# Fitting an antibody Fv to a MIP18 family-like domain

The chemical problem here is a mixed surface: nonpolar side chains lie beside acidic residues and loops with exposed backbone. A binder has to cover the greasy parts without stripping polar groups of their hydrogen-bond partners. The target is a MIP18 family-like domain-containing protein from unclassified Candidatus Omnitrophota.

Target sequence: MGTQLTREDVIAVAKQCFDPEIPVNIWDLGLIYDIDIPSGSDDVHIKMSLTSKACPAAQQIPEMLRSKLKVSGKTREIKIDLVFDPVWTPERISAEGKKKLGLLEE

Starting Fv: VH: QVQLQQSGAELVKPGASVKISCKASGYSFDYSRMNWVKQRPGKGLEWIGQILPLFDFVNYNGKFKGKATLTADKSSSTAYMQFSSLTSEDSAVYFCARTPLRYPGGDVYWGQGTTLTVSS VL: DIQMTQTTSSLSASLGDRVSISCRASQDIDGNLNWYQQKPDGTVKLLIHYASNLRSGVPSRFSGSGFGTDYSLTITNLEQEDIATYFCQQDKSRTWTFGAGTKLEIK

In silico complex, binder last:
Amino acid sequence: MGTQLTREDVIAVAKQCFDPEIPVNIWDLGLIYDIDIPSGSDDVHIKMSLTSKACPAAQQIPEMLRSKLKVSGKTREIKIDLVFDPVWTPERISAEGKKKLGLLEE
Amino acid sequence: QVQLQQSGAELVKPGASVKISCKASGYSFDYSRMNWVKQRPGKGLEWIGQILPLFDFVNYNGKFKGKATLTADKSSSTAYMQFSSLTSEDSAVYFCARTPLRYPGGDVYWGQGTTLTVSS
Amino acid sequence: DIQMTQTTSSLSASLGDRVSISCRASQDIDGNLNWYQQKPDGTVKLLIHYASNLRSGVPSRFSGSGFGTDYSLTITNLEQEDIATYFCQQDKSRTWTFGAGTKLEIK
Repeated sequence: MGTQLTREDVIAVAKQCFDPEIPVNIWDLGLIYDIDIPSGSDDVHIKMSLTSKACPAAQQIPEMLRSKLKVSGKTREIKIDLVFDPVWTPERISAEGKKKLGLLEE
Repeated sequence: QVQLQQSGAELVKPGASVKISCKASGYSFDYSRMNWVKQRPGKGLEWIGQILPLFDFVNYNGKFKGKATLTADKSSSTAYMQFSSLTSEDSAVYFCARTPLRYPGGDVYWGQGTTLTVSS
Repeated sequence: DIQMTQTTSSLSASLGDRVSISCRASQDIDGNLNWYQQKPDGTVKLLIHYASNLRSGVPSRFSGSGFGTDYSLTITNLEQEDIATYFCQQDKSRTWTFGAGTKLEIK
């Protein structure tokens, strides 16, 4: 159990996954809505969204995340739900993500 | 082909407001930054600010905060710069300039410029 | 803010000459420097980005060089159409700053 994926591991991997059109990782874009590791389960459940439902290149982001999590060498069954309710908005972008997009601090 | 077409010359009185437009075509307007630059005769170039239309993120040069307001209309691919409380120091040529979202590199295209004259 | 200095405000040269225009930054900008040409009619075009990368469609007689704080634009085999003012601009910081410009004239 000490070698199983943690919430912190999922976050670290998400920071290595990038949107194909926006030069910010998916964690800082606020695309990860929830990370749930149910008690007594070998599963990790990730709820995430995209900045736009209509972006074909972005539809590959969930599988990119899954693949990177599997390469980590830690074990859990990874379940990723892609949701569009609630709709993603720019307010979900972290302070770091806004900085990377060139927004000057007010 | 990328084109930035700016609105025409303006002659206005001190204390008035003015709104200059920059209509873009030939690229993805939402996913590029639109910059605004001031040029006074013999005074060089000053960056006013930029807007990212995708999220309406706006950065201002501190010198122009409260003076300039940058907006964008994604449906018409048009960026706007509005000045308030105009003075003679605002008389200049104003350019819009497109830069890509991903950098460094990528092309920069300039509009033709809009001459603003503030005269009593 | 990063100050950009072009010490030569005006430069006079003959057709066919080689000219160089200098630009100095107040701090290291790590090659994040662009060169622009402003024609007498006021139109502005990018010539060179990231210190030395020639924009597609710009004649190869234009070249850029430099690193750290010191940069230059070189024009060889000067032509009539090169009459313009040349500006450097740094984009290392999110706030752009420009040199004062160097006006190139043909004598």

Numbering runs sequentially along each chain, and antibody residues are labelled heavy or light. All structures and binding effects are computed and would take experiments to confirm. Each mutant is built on, and compared with, the best design so far, called the baseline.

## 1. Heavy L101E and R102K

The predicted affinity conferred by heavy L101E and R102K trails that of the baseline by far. In the starting CDR-H3, heavy Leu101 and Arg102 both rest against target Pro23, and the arginine hydrogen-bonds to the backbone of target Pro20. The mutant has no reliable pose. Glutamate may be unwelcome near target Asp19 and Glu21, but the two substitutions are not separated here.

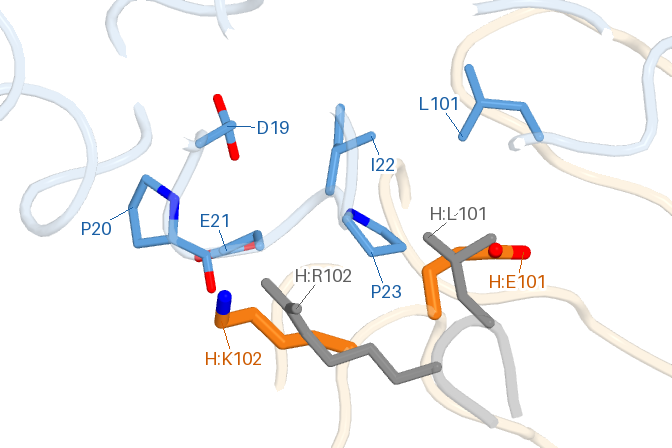
Heavy L101E and R102K near target Pro20, Glu21 and Pro23, with old side chains gray, new ones orange and target residues blue. Only one of the repeated predictions is pictured each time, with dashes for its possible hydrogen bonds; the description keeps to bonds found in a majority of the models.

## 2. Heavy R33S and L101V

Modelled binding after heavy R33S and L101V is much weaker. In the baseline, heavy Arg33 in CDR-H1 hydrogen-bonds to the backbone of target Leu101. Serine is probably too short to do so, and valine has less reach toward target Pro23. No dependable pose emerges to confirm either explanation.

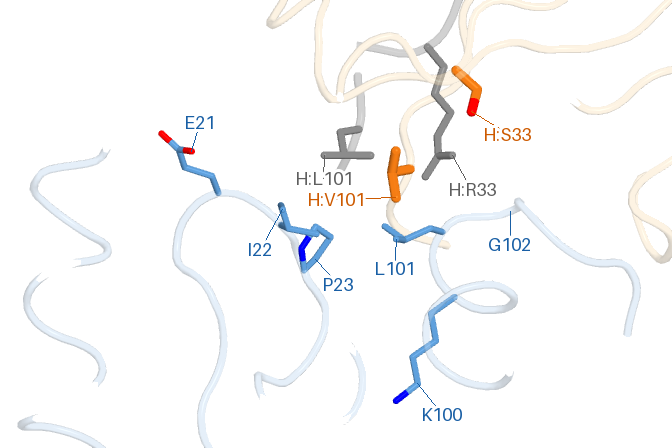
Heavy R33S and L101V near target Pro23 and Leu101.

## 3. Heavy R102K and light R55K

Per the model, heavy R102K with light R55K probably leaves recognition of the target intact. Heavy Lys102 keeps the bond to the target Pro20 backbone and lies against target Glu21 instead of Pro23. Light position 55, in CDR-L2, makes no lasting contact either way. The baseline stays, and lysine's tolerance here points toward L101E as the problem in mutant 1.

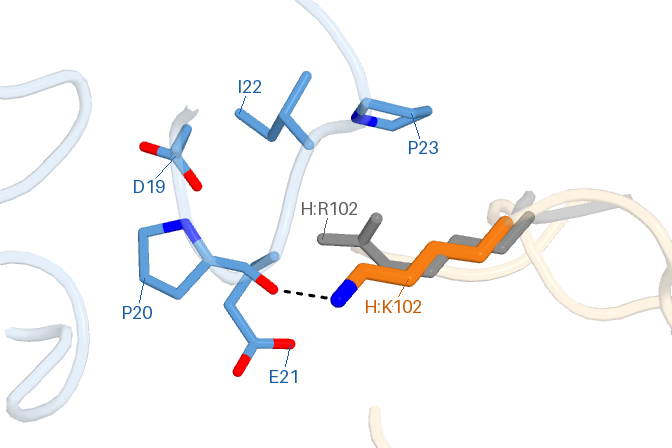
Heavy R102K beside target Pro20, Glu21 and Pro23.

## 4. Heavy F55Y and V58F

So, the heavy F55Y and V58F mutant versus the baseline: it is predicted to bind far more weakly. Heavy Phe55 in CDR-H2 nestles among target Ile22, Trp88, Pro90, Ile93 and Leu101, whereas heavy Val58 only grazes target Leu103. The mutant cannot be placed with confidence. Burying a hydroxyl in that nonpolar pocket could be costly, though the bulk added at heavy 58 may also matter.

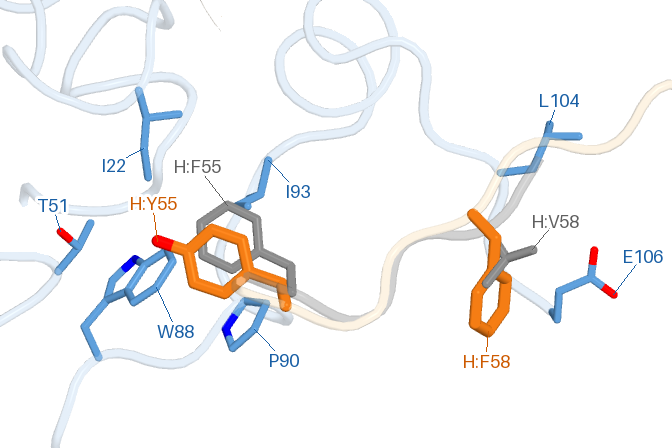
Heavy F55Y and V58F with target Ile22, Trp88, Pro90 and Ile93.

## 5. Heavy V58M and light R94I

Computed binding of the target after heavy V58M and light R94I remains comparable. Heavy Met58 is as peripheral as the valine. In CDR-L3, light Ile94 loses arginine's bond to the target Lys99 backbone but keeps contact with target Gly102 and Leu104. That bond seems dispensable in this pose, and the baseline is unchanged.

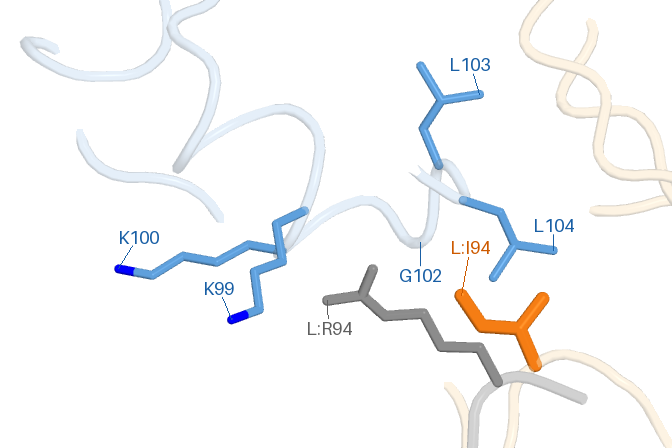
Light R94I near target Lys99, Gly102 and Leu104.

## 6. Heavy Y31F, R33T and F55L, light T95L

Predicted affinity following heavy Y31F, R33T and F55L with light T95L turns out lower. Heavy Tyr31, which lies against target Glu21, loses its hydroxyl, heavy Arg33 its hydrogen-bonding reach, and heavy Phe55 its ring. Light Thr95 only brushes target Leu104 to begin with. Without a trustworthy pose, the loss cannot be assigned to one substitution.

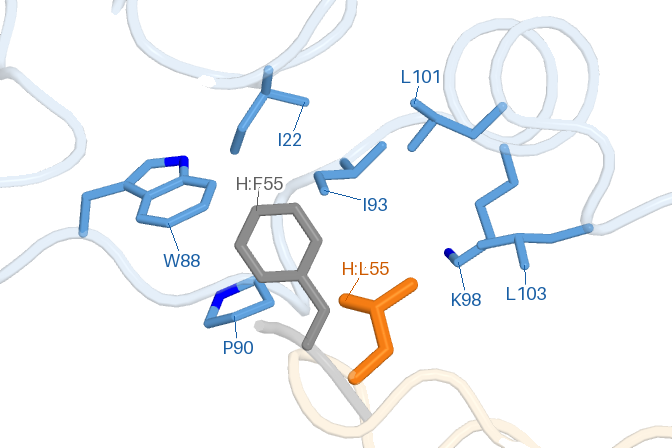
Heavy F55L among target Ile22, Trp88, Ile93 and Leu101.

## 7. Heavy S28F and L52R

The modelled affinity conferred by heavy S28F and L52R exceeds that of the baseline. Neither original residue has a steady contact. Now heavy Phe28 in CDR-H1 covers target Ser52, Ala54 and Cys55, while heavy Arg52 in CDR-H2 hydrogen-bonds to the backbone of target Leu101 and Gly102. A broad ring plausibly suits those small residues, and a long donor suits exposed carbonyls.

The pose shifts. Heavy Tyr31 gains a bond to target Thr51 and contact with target Ser52 and Cys55. Heavy Arg33 loses its backbone bond, heavy Phe55 leaves target Pro90, and heavy Phe57 leaves target Ile93. Both substitutions enter the baseline, their individual shares unknown.

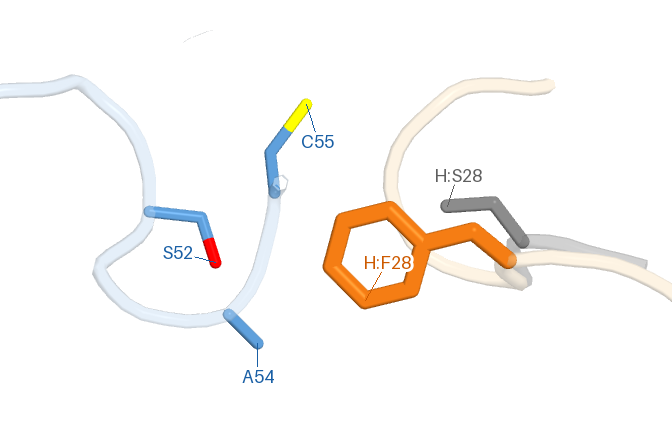
Heavy S28F against target Ser52, Ala54 and Cys55, with the old binder laid onto the new pose.

## 8. Heavy F57Y and L101V

Binding after heavy F57Y and L101V is predicted to be weaker. Heavy Tyr57 in CDR-H2 stays on target Leu103 and bonds to the target Gly102 backbone, but heavy Arg52 loses its own bond there, so the gain may be merely an exchange. Heavy Val101 still skims target Glu21 but loses the leucine's faint contact with target Ile22. Either change could contribute.

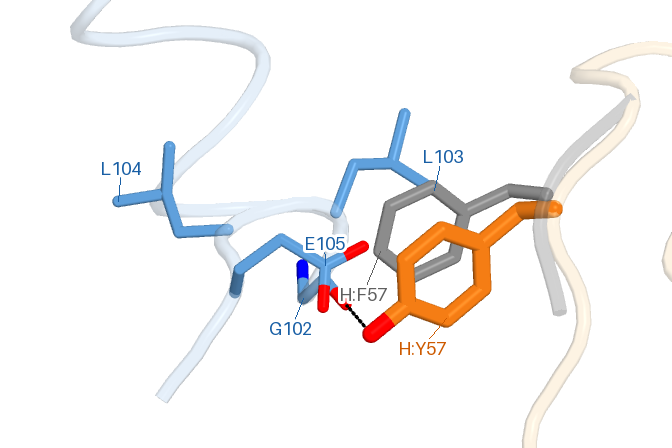
Heavy F57Y beside target Gly102 and Leu103.

## 9. Heavy F55I and L101T

Per the model, heavy F55I with L101T probably impairs recognition of the target severely. The baseline's heavy Phe55 contacts target Ile22, Trp88, Ile93, Leu101 and Leu103, while heavy Leu101 is marginal. No convincing pose is found. A branched isoleucine likely fills the pocket less well than a flat ring, although threonine could also disturb CDR-H3.

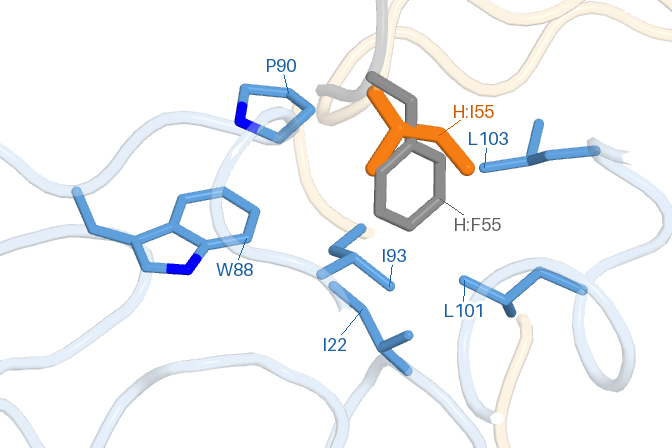
Heavy F55I among target Ile22, Trp88, Ile93, Leu101 and Leu103.

## 10. Heavy Y31T and F57L

So, heavy Y31T and F57L versus the baseline: the mutant is expected to bind much more weakly. Heavy Tyr31 spans target Glu21, Ser52 and Cys55 and bonds to target Thr51, while heavy Phe57 covers target Leu103. Both rings give way to smaller side chains that may fall short, but the pose is too uncertain to tell.

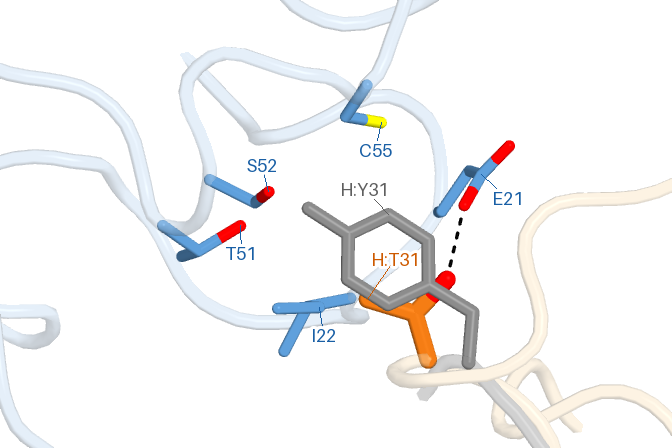
Heavy Y31T near target Glu21, Thr51, Ser52 and Cys55.

## 11. Heavy L54I and R102K

Predicted binding of the target after heavy L54I and R102K improves. Heavy Ile54 in CDR-H2 meets the same target Ile22, Thr51 and Trp88 as leucine. Heavy Lys102 keeps the target Pro20 backbone bond and adds contact with target Glu21, and heavy Tyr31 gains target Ile22. R102K looked neutral in mutant 3, so isoleucine's shape may be helping, but the pose has since changed. Both join the baseline.

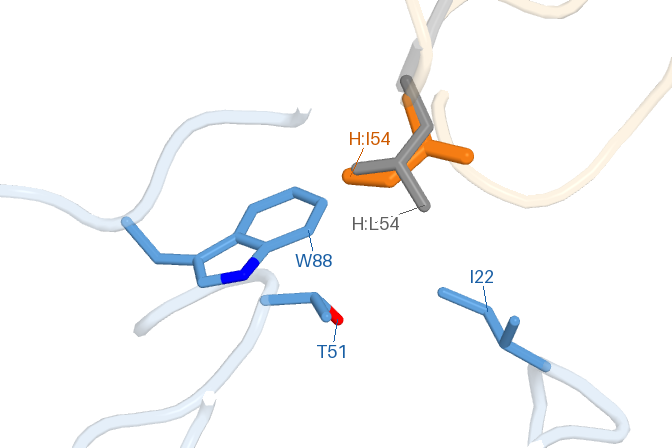
Heavy L54I against target Ile22, Thr51 and Trp88.

## 12. Heavy D30G, Y31N and I54V, light R94Q

Computed affinity following heavy D30G, Y31N and I54V with light R94Q turns out far lower. Heavy Asp30 and light Arg94 hardly touch the baseline's target, and heavy Ile54 loses only a methyl group. Heavy Tyr31, however, bonds to target Thr51 and the Ser52 backbone while covering target Glu21 and Ile22. Losing its ring is a plausible cause, as is glycine loosening CDR-H1, but no reliable pose decides the matter.

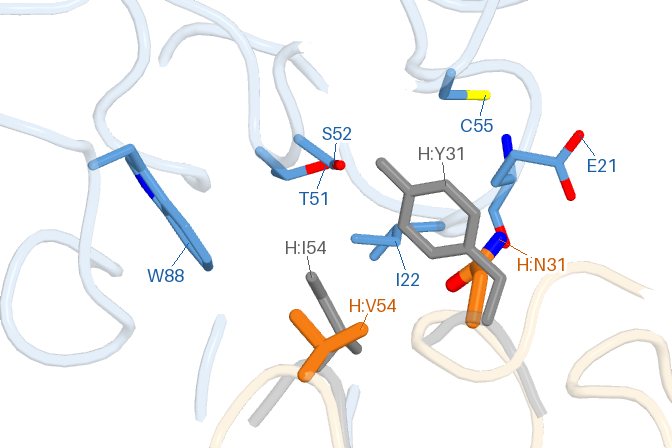
Heavy Y31N and I54V near target Glu21, Ile22, Thr51 and Trp88, with the mutant laid onto the earlier pose.

## 13. Heavy Y31H, I54V and T99S, light N32Y

The predicted affinity conferred by heavy Y31H, I54V and T99S with light N32Y exceeds that of the baseline. Heavy His31 gives up target Ser52 and Cys55, but hydrogen-bonds to both target Glu21 and Thr51 and stays against Ile22. Its compact ring, with two nitrogens, seems suited to bridging these polar groups.

Heavy Val54 keeps target Thr51 and Trp88, though it and heavy Phe55 lose target Ile22. Heavy Lys102 gains target Pro23, and light Arg94 bonds to the target Lys100 backbone. Heavy 99 and light 32 make no steady contact before or after. All four substitutions carry forward, with none credited alone.

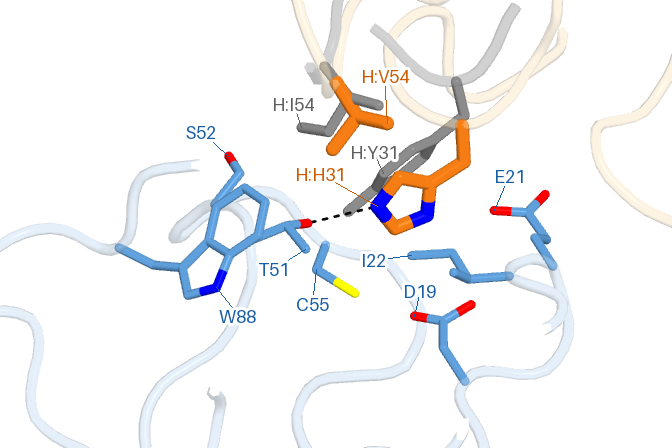
Heavy Y31H and I54V near target Glu21, Ile22, Thr51 and Trp88.

## 14. Heavy F28N and H31Y

Modelled binding after heavy F28N and H31Y is far weaker. Heavy Phe28 covers target Ala54, Cys55 and Pro56, whereas asparagine only grazes Cys55. Heavy Tyr31 resumes its earlier contacts but lacks histidine's bond to target Glu21. Heavy Val54 also leaves target Thr51 and Trp88, and light Arg94 loses its backbone bond. Since tyrosine served in earlier baselines, losing the heavy 28 ring is the likelier main cause. The baseline stands.

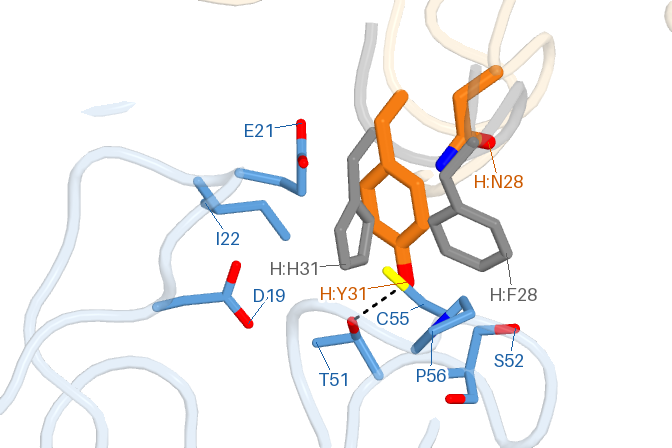
Heavy F28N and H31Y near target Glu21, Thr51, Cys55 and Pro56.

## 15. Heavy D30F and R52W

Per the model, heavy D30F with R52W probably impairs recognition of the target greatly. Heavy Phe30 settles against target Thr51 and Ser52, where aspartate only brushed Ser52. Heavy Trp52 contacts target Leu101 and Leu103, but arginine's bond to the target Leu101 backbone disappears, as does the bond from light Arg94 to target Lys100. Extra nonpolar contact apparently fails to repay the lost hydrogen bonds.

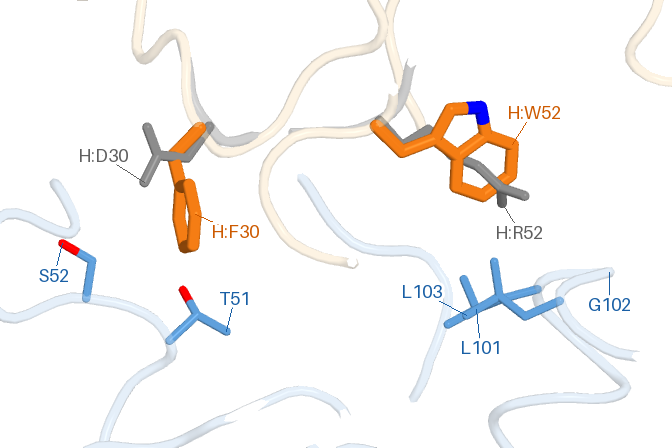
Heavy D30F and R52W near target Thr51, Ser52, Leu101 and Leu103.

## What this target asks of a binder

The best design is mutant 13, with a confident modelled interface and far stronger predicted binding than the start. It carries heavy S28F, Y31H, L52R, L54V, T99S and R102K, plus light N32Y.

Final Fv: VH: QVQLQQSGAELVKPGASVKISCKASGYFFDHSRMNWVKQRPGKGLEWIGQIRPVFDFVNYNGKFKGKATLTADKSSSTAYMQFSSLTSEDSAVYFCARSPLKYPGGDVYWGQGTTLTVSS VL: DIQMTQTTSSLSASLGDRVSISCRASQDIDGYLNWYQQKPDGTVKLLIHYASNLRSGVPSRFSGSGFGTDYSLTITNLEQEDIATYFCQQDKSRTWTFGAGTKLEIK

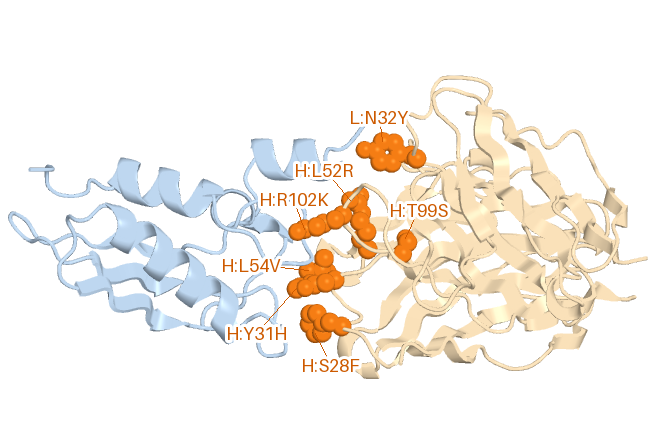
The final complex, with the target pale blue, the binder pale orange and side chains that differ from the start as orange spheres.

The predictions favor nonpolar side chains in three places: an aromatic ring at heavy 28 over target Ala54, Cys55 and Pro56; a branched residue at heavy 54 against target Thr51 and Trp88; and phenylalanines at heavy 55 and 57. Heavy Phe55 occupies the pocket of target Trp88, Ile93, Leu101 and Leu103, and heavy Phe57 adds cover on Leu103.

Around these, they favor well-placed hydrogen bonds. Histidine at heavy 31 bridges target Glu21 and Thr51. Long basic side chains at heavy 52, heavy 102 and light 94 reach the backbone of target Leu101, Pro20 and Lys100 respectively, though light 94 tolerates isoleucine in the starting pose.

They disfavor small polar residues at heavy 28 or 31, replacing heavy Phe55, Phe57 or Leu101, and trading the heavy Arg52 backbone bond for bulk. Because every mutant combines substitutions, these preferences remain inferences about individual positions.